# Interface mutations in a nanobody designed against RraB

The target was the ribonuclease E inhibitor RraB from Antarcticibacterium, possibly a single domain of it: MKYLNRIVISLFKSLGGNMMEKHPITHWFYFQEKKDLLKFEVHMNQIGFSTMGKDLERKSANDKFLLIVGRVEKLNEDSINFDTEDFIEIAAEYRGEYDGWETQIDN

The starting binder was a nanobody (VHH): QVQLQESGGGLVQPGGSLRLSCAASGSISDIDIVGWYRQAPGKQREPVAISYGRRAVLYAEPVKGRFTISRDNAQNKVYLQMNSLKPEDTAVYYCWLLDVDEEEDSWGQGTQVTVSS

Folding the sequences together gives this model.
Amino acid sequence: MKYLNRIVISLFKSLGGNMMEKHPITHWFYFQEKKDLLKFEVHMNQIGFSTMGKDLERKSANDKFLLIVGRVEKLNEDSINFDTEDFIEIAAEYRGEYDGWETQIDN
Amino acid sequence: QVQLQESGGGLVQPGGSLRLSCAASGSISDIDIVGWYRQAPGKQREPVAISYGRRAVLYAEPVKGRFTISRDNAQNKVYLQMNSLKPEDTAVYYCWLLDVDEEEDSWGQGTQVTVSS
Repeated sequence: MKYLNRIVISLFKSLGGNMMEKHPITHWFYFQEKKDLLKFEVHMNQIGFSTMGKDLERKSANDKFLLIVGRVEKLNEDSINFDTEDFIEIAAEYRGEYDGWETQIDN
Repeated sequence: QVQLQESGGGLVQPGGSLRLSCAASGSISDIDIVGWYRQAPGKQREPVAISYGRRAVLYAEPVKGRFTISRDNAQNKVYLQMNSLKPEDTAVYYCWLLDVDEEEDSWGQGTQVTVSS
């Protein structure tokens, strides 16, 4: 995760991304069981993330349930490295899998 | 190491369109980062468009709203749709792929795009 995080942040800067402004950042999670996804969603909402999308019909890749959560924040390498490591552990506690993060710059 | 080959460059009038294609010799993984760079005469090579993750795309400011990157991992292809072309877009365009697992990148040999004013 740290190598990928550093590279994406470097590309964001190289393309003119503003590191001093907040950007929407989304985090992607997969679950085998709908009940686990719903419990995890409640937890993530409680700690400040909004649900940006979910697939409760297994239409996503890998025939799994999908949850996307996000918030608007500054893109900071230390913060994203901490979050990505933390989200791997939290997802596993709910028998889920963290699949990474994405951001969009205003193009 | 993946080999990349661009095609679709050429000469076009201002306001015209071109579609660049990039063929990869091996599989493009879902986690790999792909993109297009360009180098104009007398300038350094610069990133133009990047695709990463599932839906994320990043564009350089001069091409926003005019260029669209896309990828087809099943066919091992990357595309750049270039619309509303300007003389300032004249450059050699390079396909780029970062193999995230191997921490290695690959470059195509480039394709010339010339927009005559």

Residues are numbered sequentially along each chain, without an antibody scheme. The site combined a hydrophobic helical face (L4, I7, V8, L11, L15), strand residues W28 and D99 to E102, and loops at the N-terminus and from T103 to I105. Initially, the binder's CDR1 and CDR3 met the N-terminal region, while CDR2 spanned helix and strands. All structures and binding effects were computed rather than measured, and may be mistaken. Each variant was made from, and compared with, the best design so far, termed the reference.

1. The CDR2 mutations Y52K, G53K and R54K were predicted to be tolerated, with little net change. Y52 had lain against target V8 and E102 and hydrogen-bonded to the T103 backbone; K52 instead bonded to the W101 backbone and formed a salt bridge with E102. K53 only grazed the target. K54 lost the arginine's contacts, including its salt bridge to target D99, but binder R55 took up that pairing, which may have compensated. The starting design remained the reference.

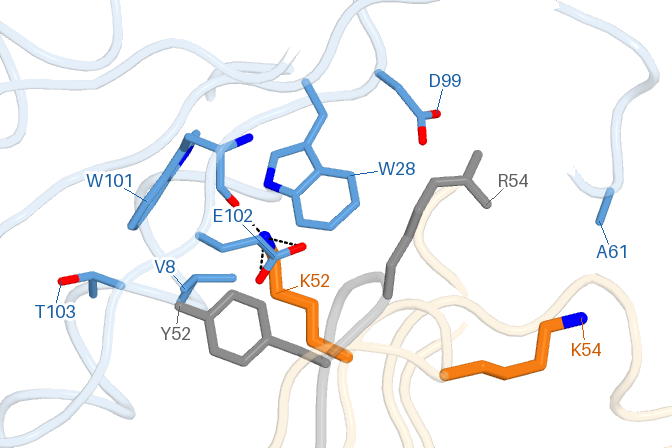
Y52K and R54K near target V8, W28, D99 and E102, with old side chains gray, new ones orange and target residues blue. In every panel, a dashed line is a polar contact in that particular model; only those that persist from model to model count as bonds in the text.

2. With L58F and Y59F in CDR2, predicted affinity fell. L58 had rested against target F12, L15 and I105, whereas Y59 had only brushed the latter two. The variant could not be placed reliably, so neither the added ring nor the lost hydroxyl could be singled out, and both mutations were dropped.

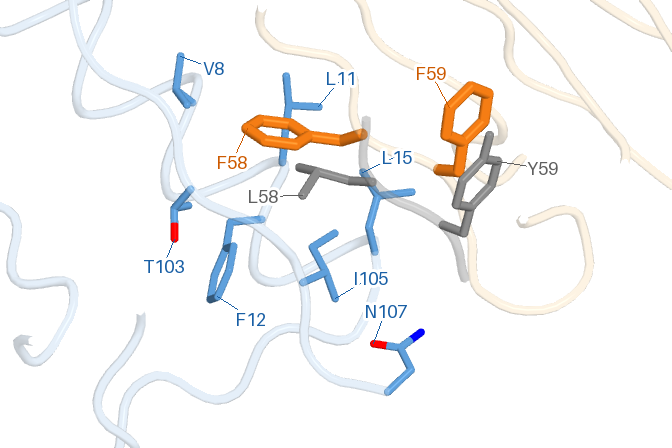
L58F and Y59F beside target F12, L15 and I105.

3. Y52L and R54I lowered predicted affinity sharply and were discarded. No dependable binding mode emerged. Aliphatic side chains can supply neither the tyrosine's hydrogen bond to target T103 nor the arginine's salt bridge to target D99, and unlike the earlier lysines they offered no polar alternative, a plausible cause of the loss.

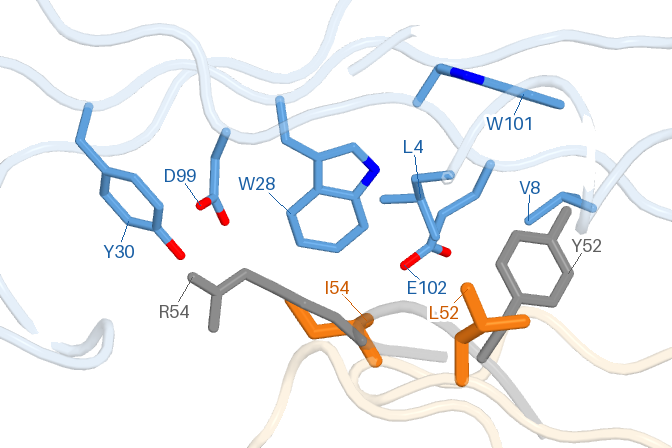
Y52L and R54I, overlaid on the reference pose, near target V8, W28, D99 and E102.

4. I33Q in CDR1 and L58V were together predicted to be severely damaging. I33 had covered target L4, I7 and L11, and L58 the patch around L15. The new pose was uncertain, but a polar amide on the helical face and a shorter side chain at 58 could each have weakened hydrophobic packing. Neither was kept.

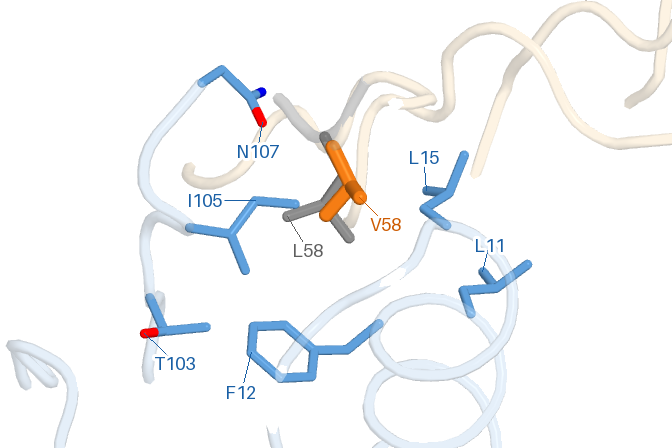
L58V, overlaid on the reference pose, near target F12, L15 and I105.

5. On introducing G53L, L58W and the CDR3 mutation E103D, the modelled interface improved. Where glycine had scarcely reached target E102, L53 packed against L4, V8 and E102. W58 held L15 and I105 but not F12, and D103 gave up the glutamate's contact with Y3. The pose shifted, bringing binder Y52 from V8 onto L11 and into a hydrogen bond with the I105 backbone. Added hydrophobic burial at 53 was a plausible contributor, though not isolated. This variant became the reference.

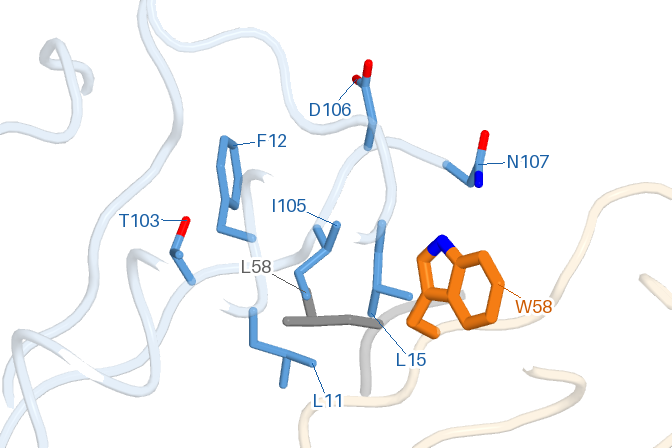
L58W beside target F12, L15 and I105.

6. Predicted affinity was far lower with R54H, A56P and D103G, which were rejected. R54 had paired with target D99 and bonded to the strand backbone, A56 had made a backbone hydrogen bond to target E102, and D103 had contributed little. Although no trustworthy pose was obtained, histidine is shorter and mostly uncharged and proline lacks a backbone NH, so either might have disrupted the strand contacts.

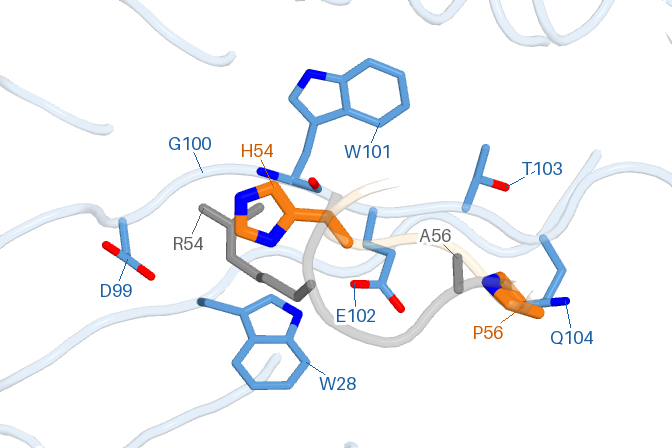
R54H and A56P, overlaid on the reference pose, along target D99 to Q104.

7. The pair D32N and W58M caused the modelled interface to deteriorate greatly. D32, in CDR1, had lain against target L4, and W58 against L15 and I105. The variant's placement was unresolved, and the old contacts did not explain so large an effect from removing a charge and exchanging hydrophobic residues. The reference stood.

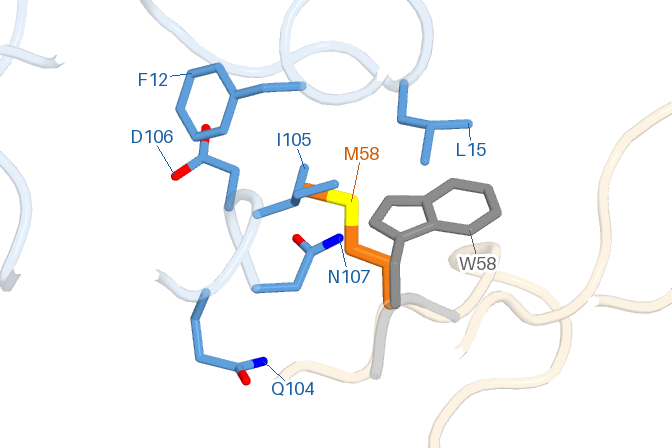
W58M, overlaid on the reference pose, near target L15 and I105.

8. R54L, V57S and W58F brought a steep fall in predicted affinity and were not retained. No convincing complex was modelled. Leucine could not maintain the salt bridge to target D99, and phenylalanine offered L15 and I105 a smaller ring. V57 had bonded to target Q104 through its backbone, which serine could in principle still do.

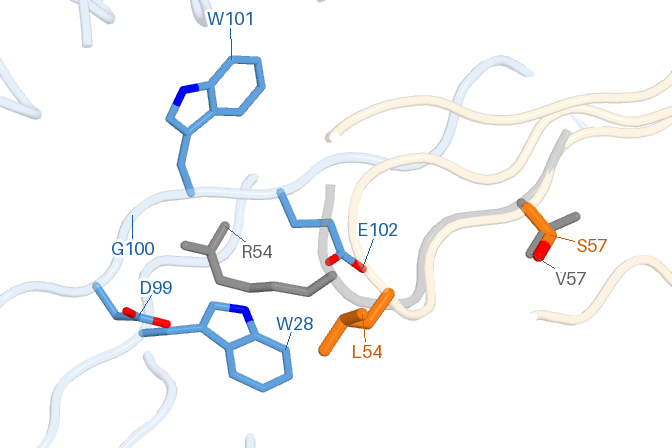
R54L and V57S, overlaid on the reference pose, near target W28 and D99 to E102.

9. Predicted affinity rose with I31D in CDR1 and E102T in CDR3. Neither original residue had made a persistent contact. D31 replaced binder D32 against target L4, while T102 just reached Y3. Nearby, binder V100 gained a main-chain hydrogen bond with Y3 and binder D101 bonded to the M1 backbone, suggesting a better seating of CDR3 on the N-terminus. Binder R55 also paired with target D99, although R54 lost its hold on W28. Both mutations entered the reference.

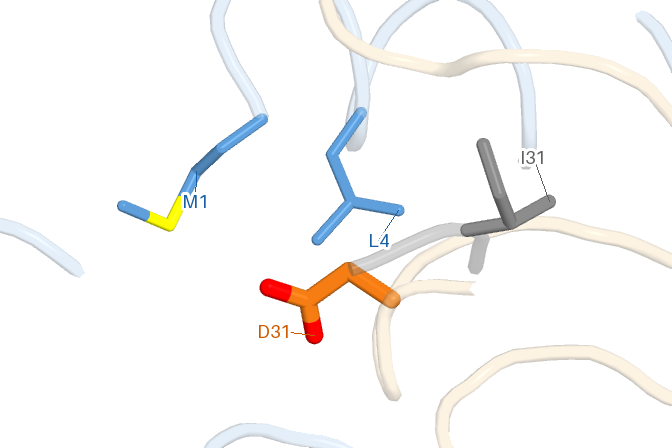
I31D beside target M1 and L4, with the earlier binder overlaid on the variant's pose.

10. W58L with the CDR3 mutation V100L left predicted affinity about the same. L58 contacted target F12, L15 and T103 in place of L15 and I105. L100 lay against Y3 and L4, without valine's contacts to M1 and I7 or its main-chain bonds to K2 and Y3. In the shifted pose, binder Y52 lost its hydrogen bonds while I33 gained packing on L4 and I7, so gains and losses apparently balanced. The reference was unchanged.

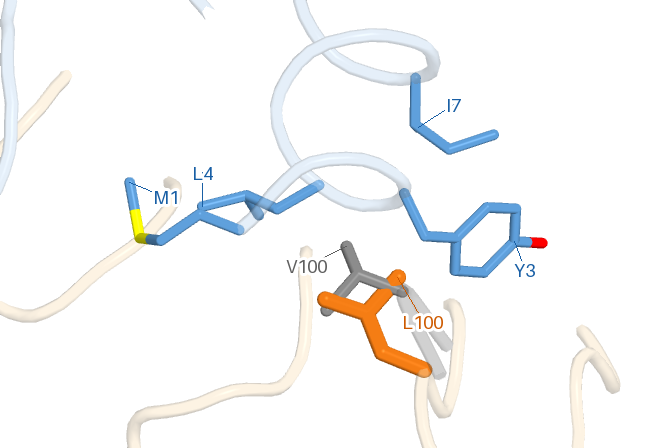
V100L beside target M1, Y3, L4 and I7.

11. The modelled interface deteriorated markedly with L53G and R55Y, and both were dropped. L53 had packed against target V8, W101 and E102, and R55 had lain on W28 while pairing with D99. The new arrangement was indeterminate, but glycine removed that packing and tyrosine that charge, and either loss could have mattered.

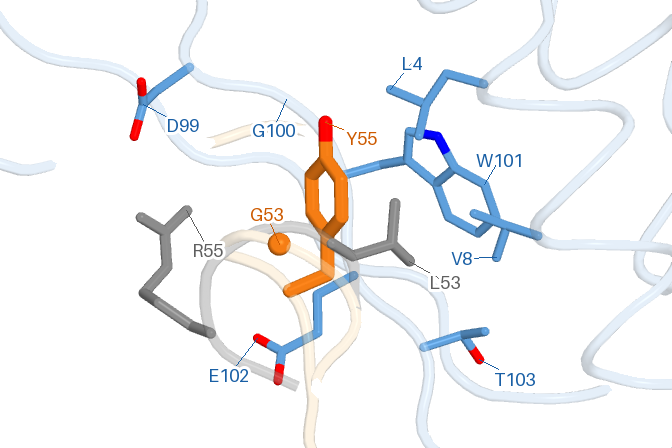
L53G and R55Y, overlaid on the reference pose, near target V8 and D99 to E102.

12. V57T in CDR2 and L98I in CDR3 were predicted to be advantageous and were carried into the reference. T57, like valine, only skimmed target Q104, and I98 met I7 as leucine had. Binder I33 moved from L11 to I7. These small differences did not clearly account for the gain.

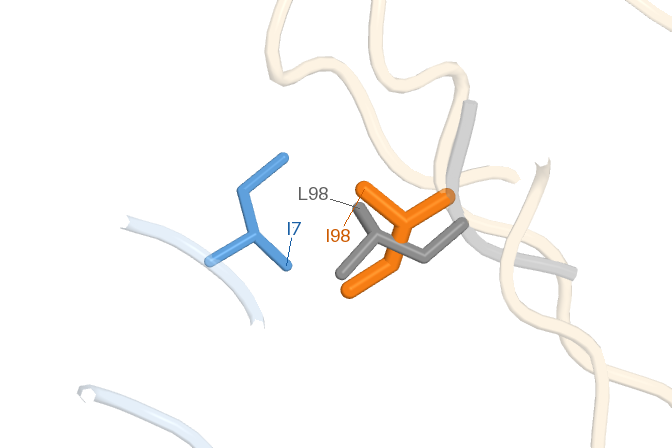
L98I beside target I7.

13. For W58F, W96F and V100L, predicted affinity was much lower, and the reference stood. W58 had covered target L15 and I105, W96 in CDR3 had only grazed L11, and V100 had held the N-terminus. No reliable pose was found. V100L had been tolerated alongside W58L, which cast some suspicion on the phenylalanines without separating them.

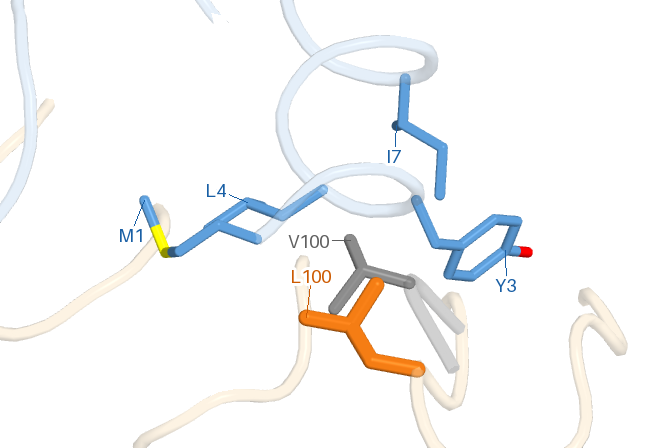
V100L near target M1, Y3, L4 and I7.

14. L53A, with I98V and D99S in CDR3, was predicted to be highly damaging. L53 had bridged target L4, V8, W101 and E102, whereas alanine hardly reached W101. V98 still packed against I7, and S99 was as marginal as the aspartate. Binder D101 also lost its bond to the target K2 backbone. Lost packing at 53 was the likeliest cause, though not isolated, and none of the mutations was kept.

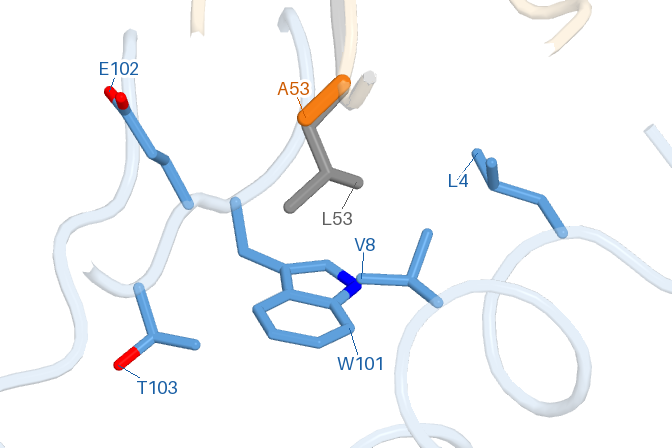
L53A near target L4, V8, W101 and E102.

15. Predicted affinity fell heavily with W58K and V100D, which were discarded. Both put charges where hydrophobic side chains had been, against target L15 and I105 and against M1, L4 and I7 respectively. The pose was undetermined, but the cost of stripping water from charged groups on such surfaces offered a reasonable explanation.

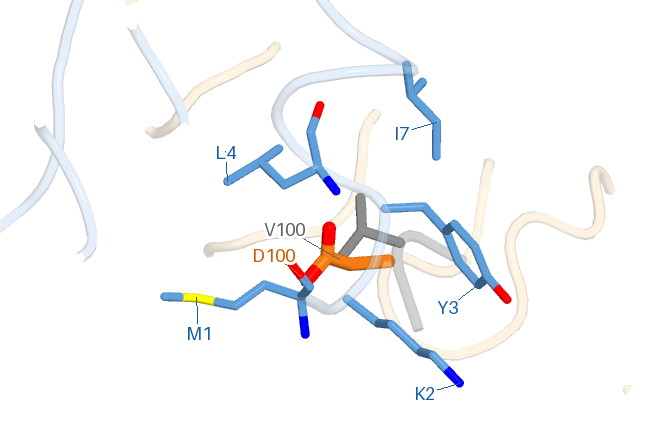
V100D, overlaid on the reference pose, near target M1 to L4 and I7.

16. D31Q and R55N gave a lower predicted affinity and were not adopted. Q31 kept the contact with target M1 but not L4. N55 merely brushed target E102, losing the arginine's packing on W28 and its salt bridge and hydrogen bond to D99. Binder R54 moved onto W28, which perhaps limited the loss.

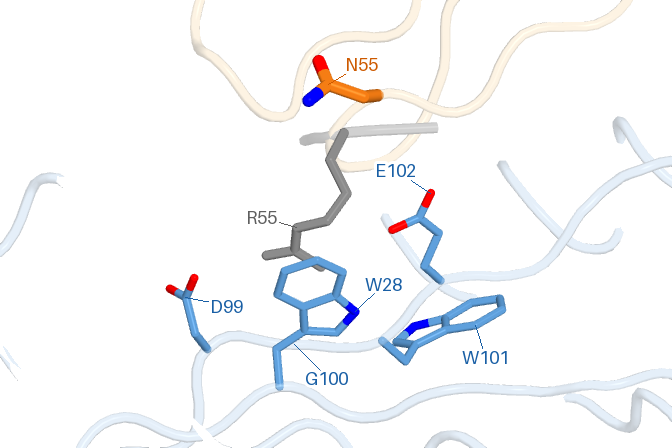
R55N near target W28, D99 and E102.

17. With R54V and D103H, the modelled interface deteriorated substantially, and the reference was retained. Valine could not replace the salt bridge from R54 to target D99, and H103 kept Y3 but lost I7. Binder R55 also lost its bond to the D99 backbone, and L53 its packing on L4, suggesting a wider loosening of CDR2.

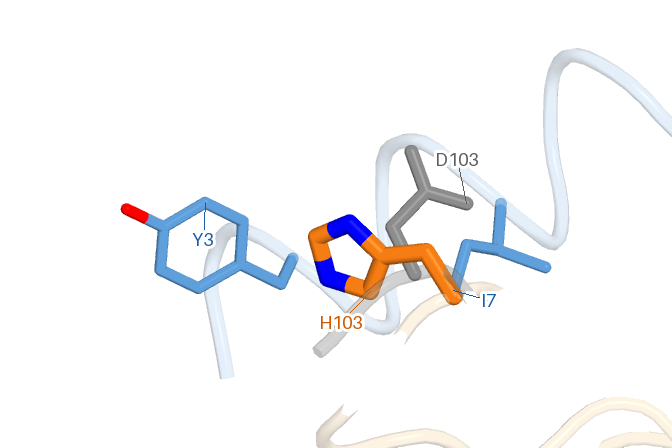
D103H beside target Y3 and I7.

18. D31H, A56Y and V100L reduced predicted affinity greatly and were rejected. The original residues had contacted target M1 and L4, E102, and the N-terminal segment respectively. The variant could not be positioned with confidence. Since V100L had once been tolerated, crowding by tyrosine at the strand or the change at 31 seemed more suspect.

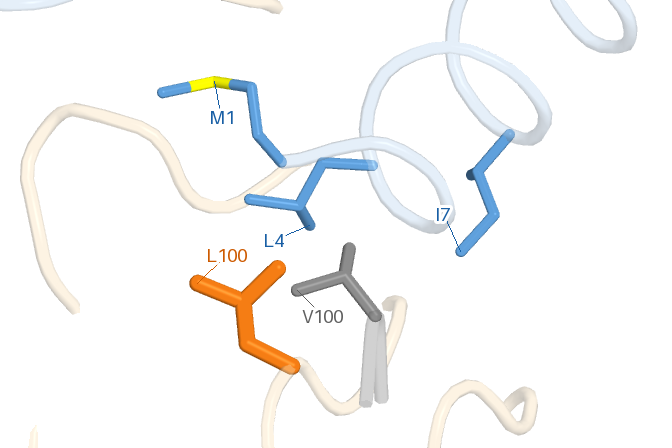
V100L near target M1, L4 and I7.

The best design overall was variant 12, which carried I31D, G53L, V57T, L58W, L98I, E102T and E103D. Its interface was modelled with confidence, and its predicted affinity was far higher than at the start: QVQLQESGGGLVQPGGSLRLSCAASGSISDDDIVGWYRQAPGKQREPVAISYLRRATWYAEPVKGRFTISRDNAQNKVYLQMNSLKPEDTAVYYCWLIDVDTDEDSWGQGTQVTVSS

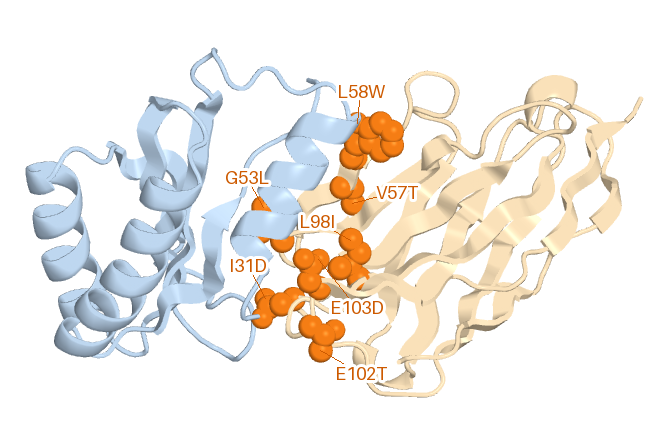
The final complex, with the target pale blue, the binder pale orange and side chains differing from the start as orange spheres.

Because mutations were always combined, individual preferences remained inferences. The predictions favored hydrophobic coverage of the target helix: binder I33 and I98 on I7, P47 and I50 around L15, and L53 between helix and strand. Position 58 suited tryptophan or leucine, and every variant with another residue there fared worse. At the acidic strand they favored positive charge, with binder R54 and R55 both pairing with target D99, a small A56 against target E102, and Y52 bonding to the T103 and I105 backbone. At the N-terminus they favored D31 against M1 and L4, with binder V100 and D101 engaging the target backbone. They argued against removing the charge at 54 or 55, shrinking L53, placing proline or a bulky ring at 56, and putting polar or charged side chains at 33, 58 or 100.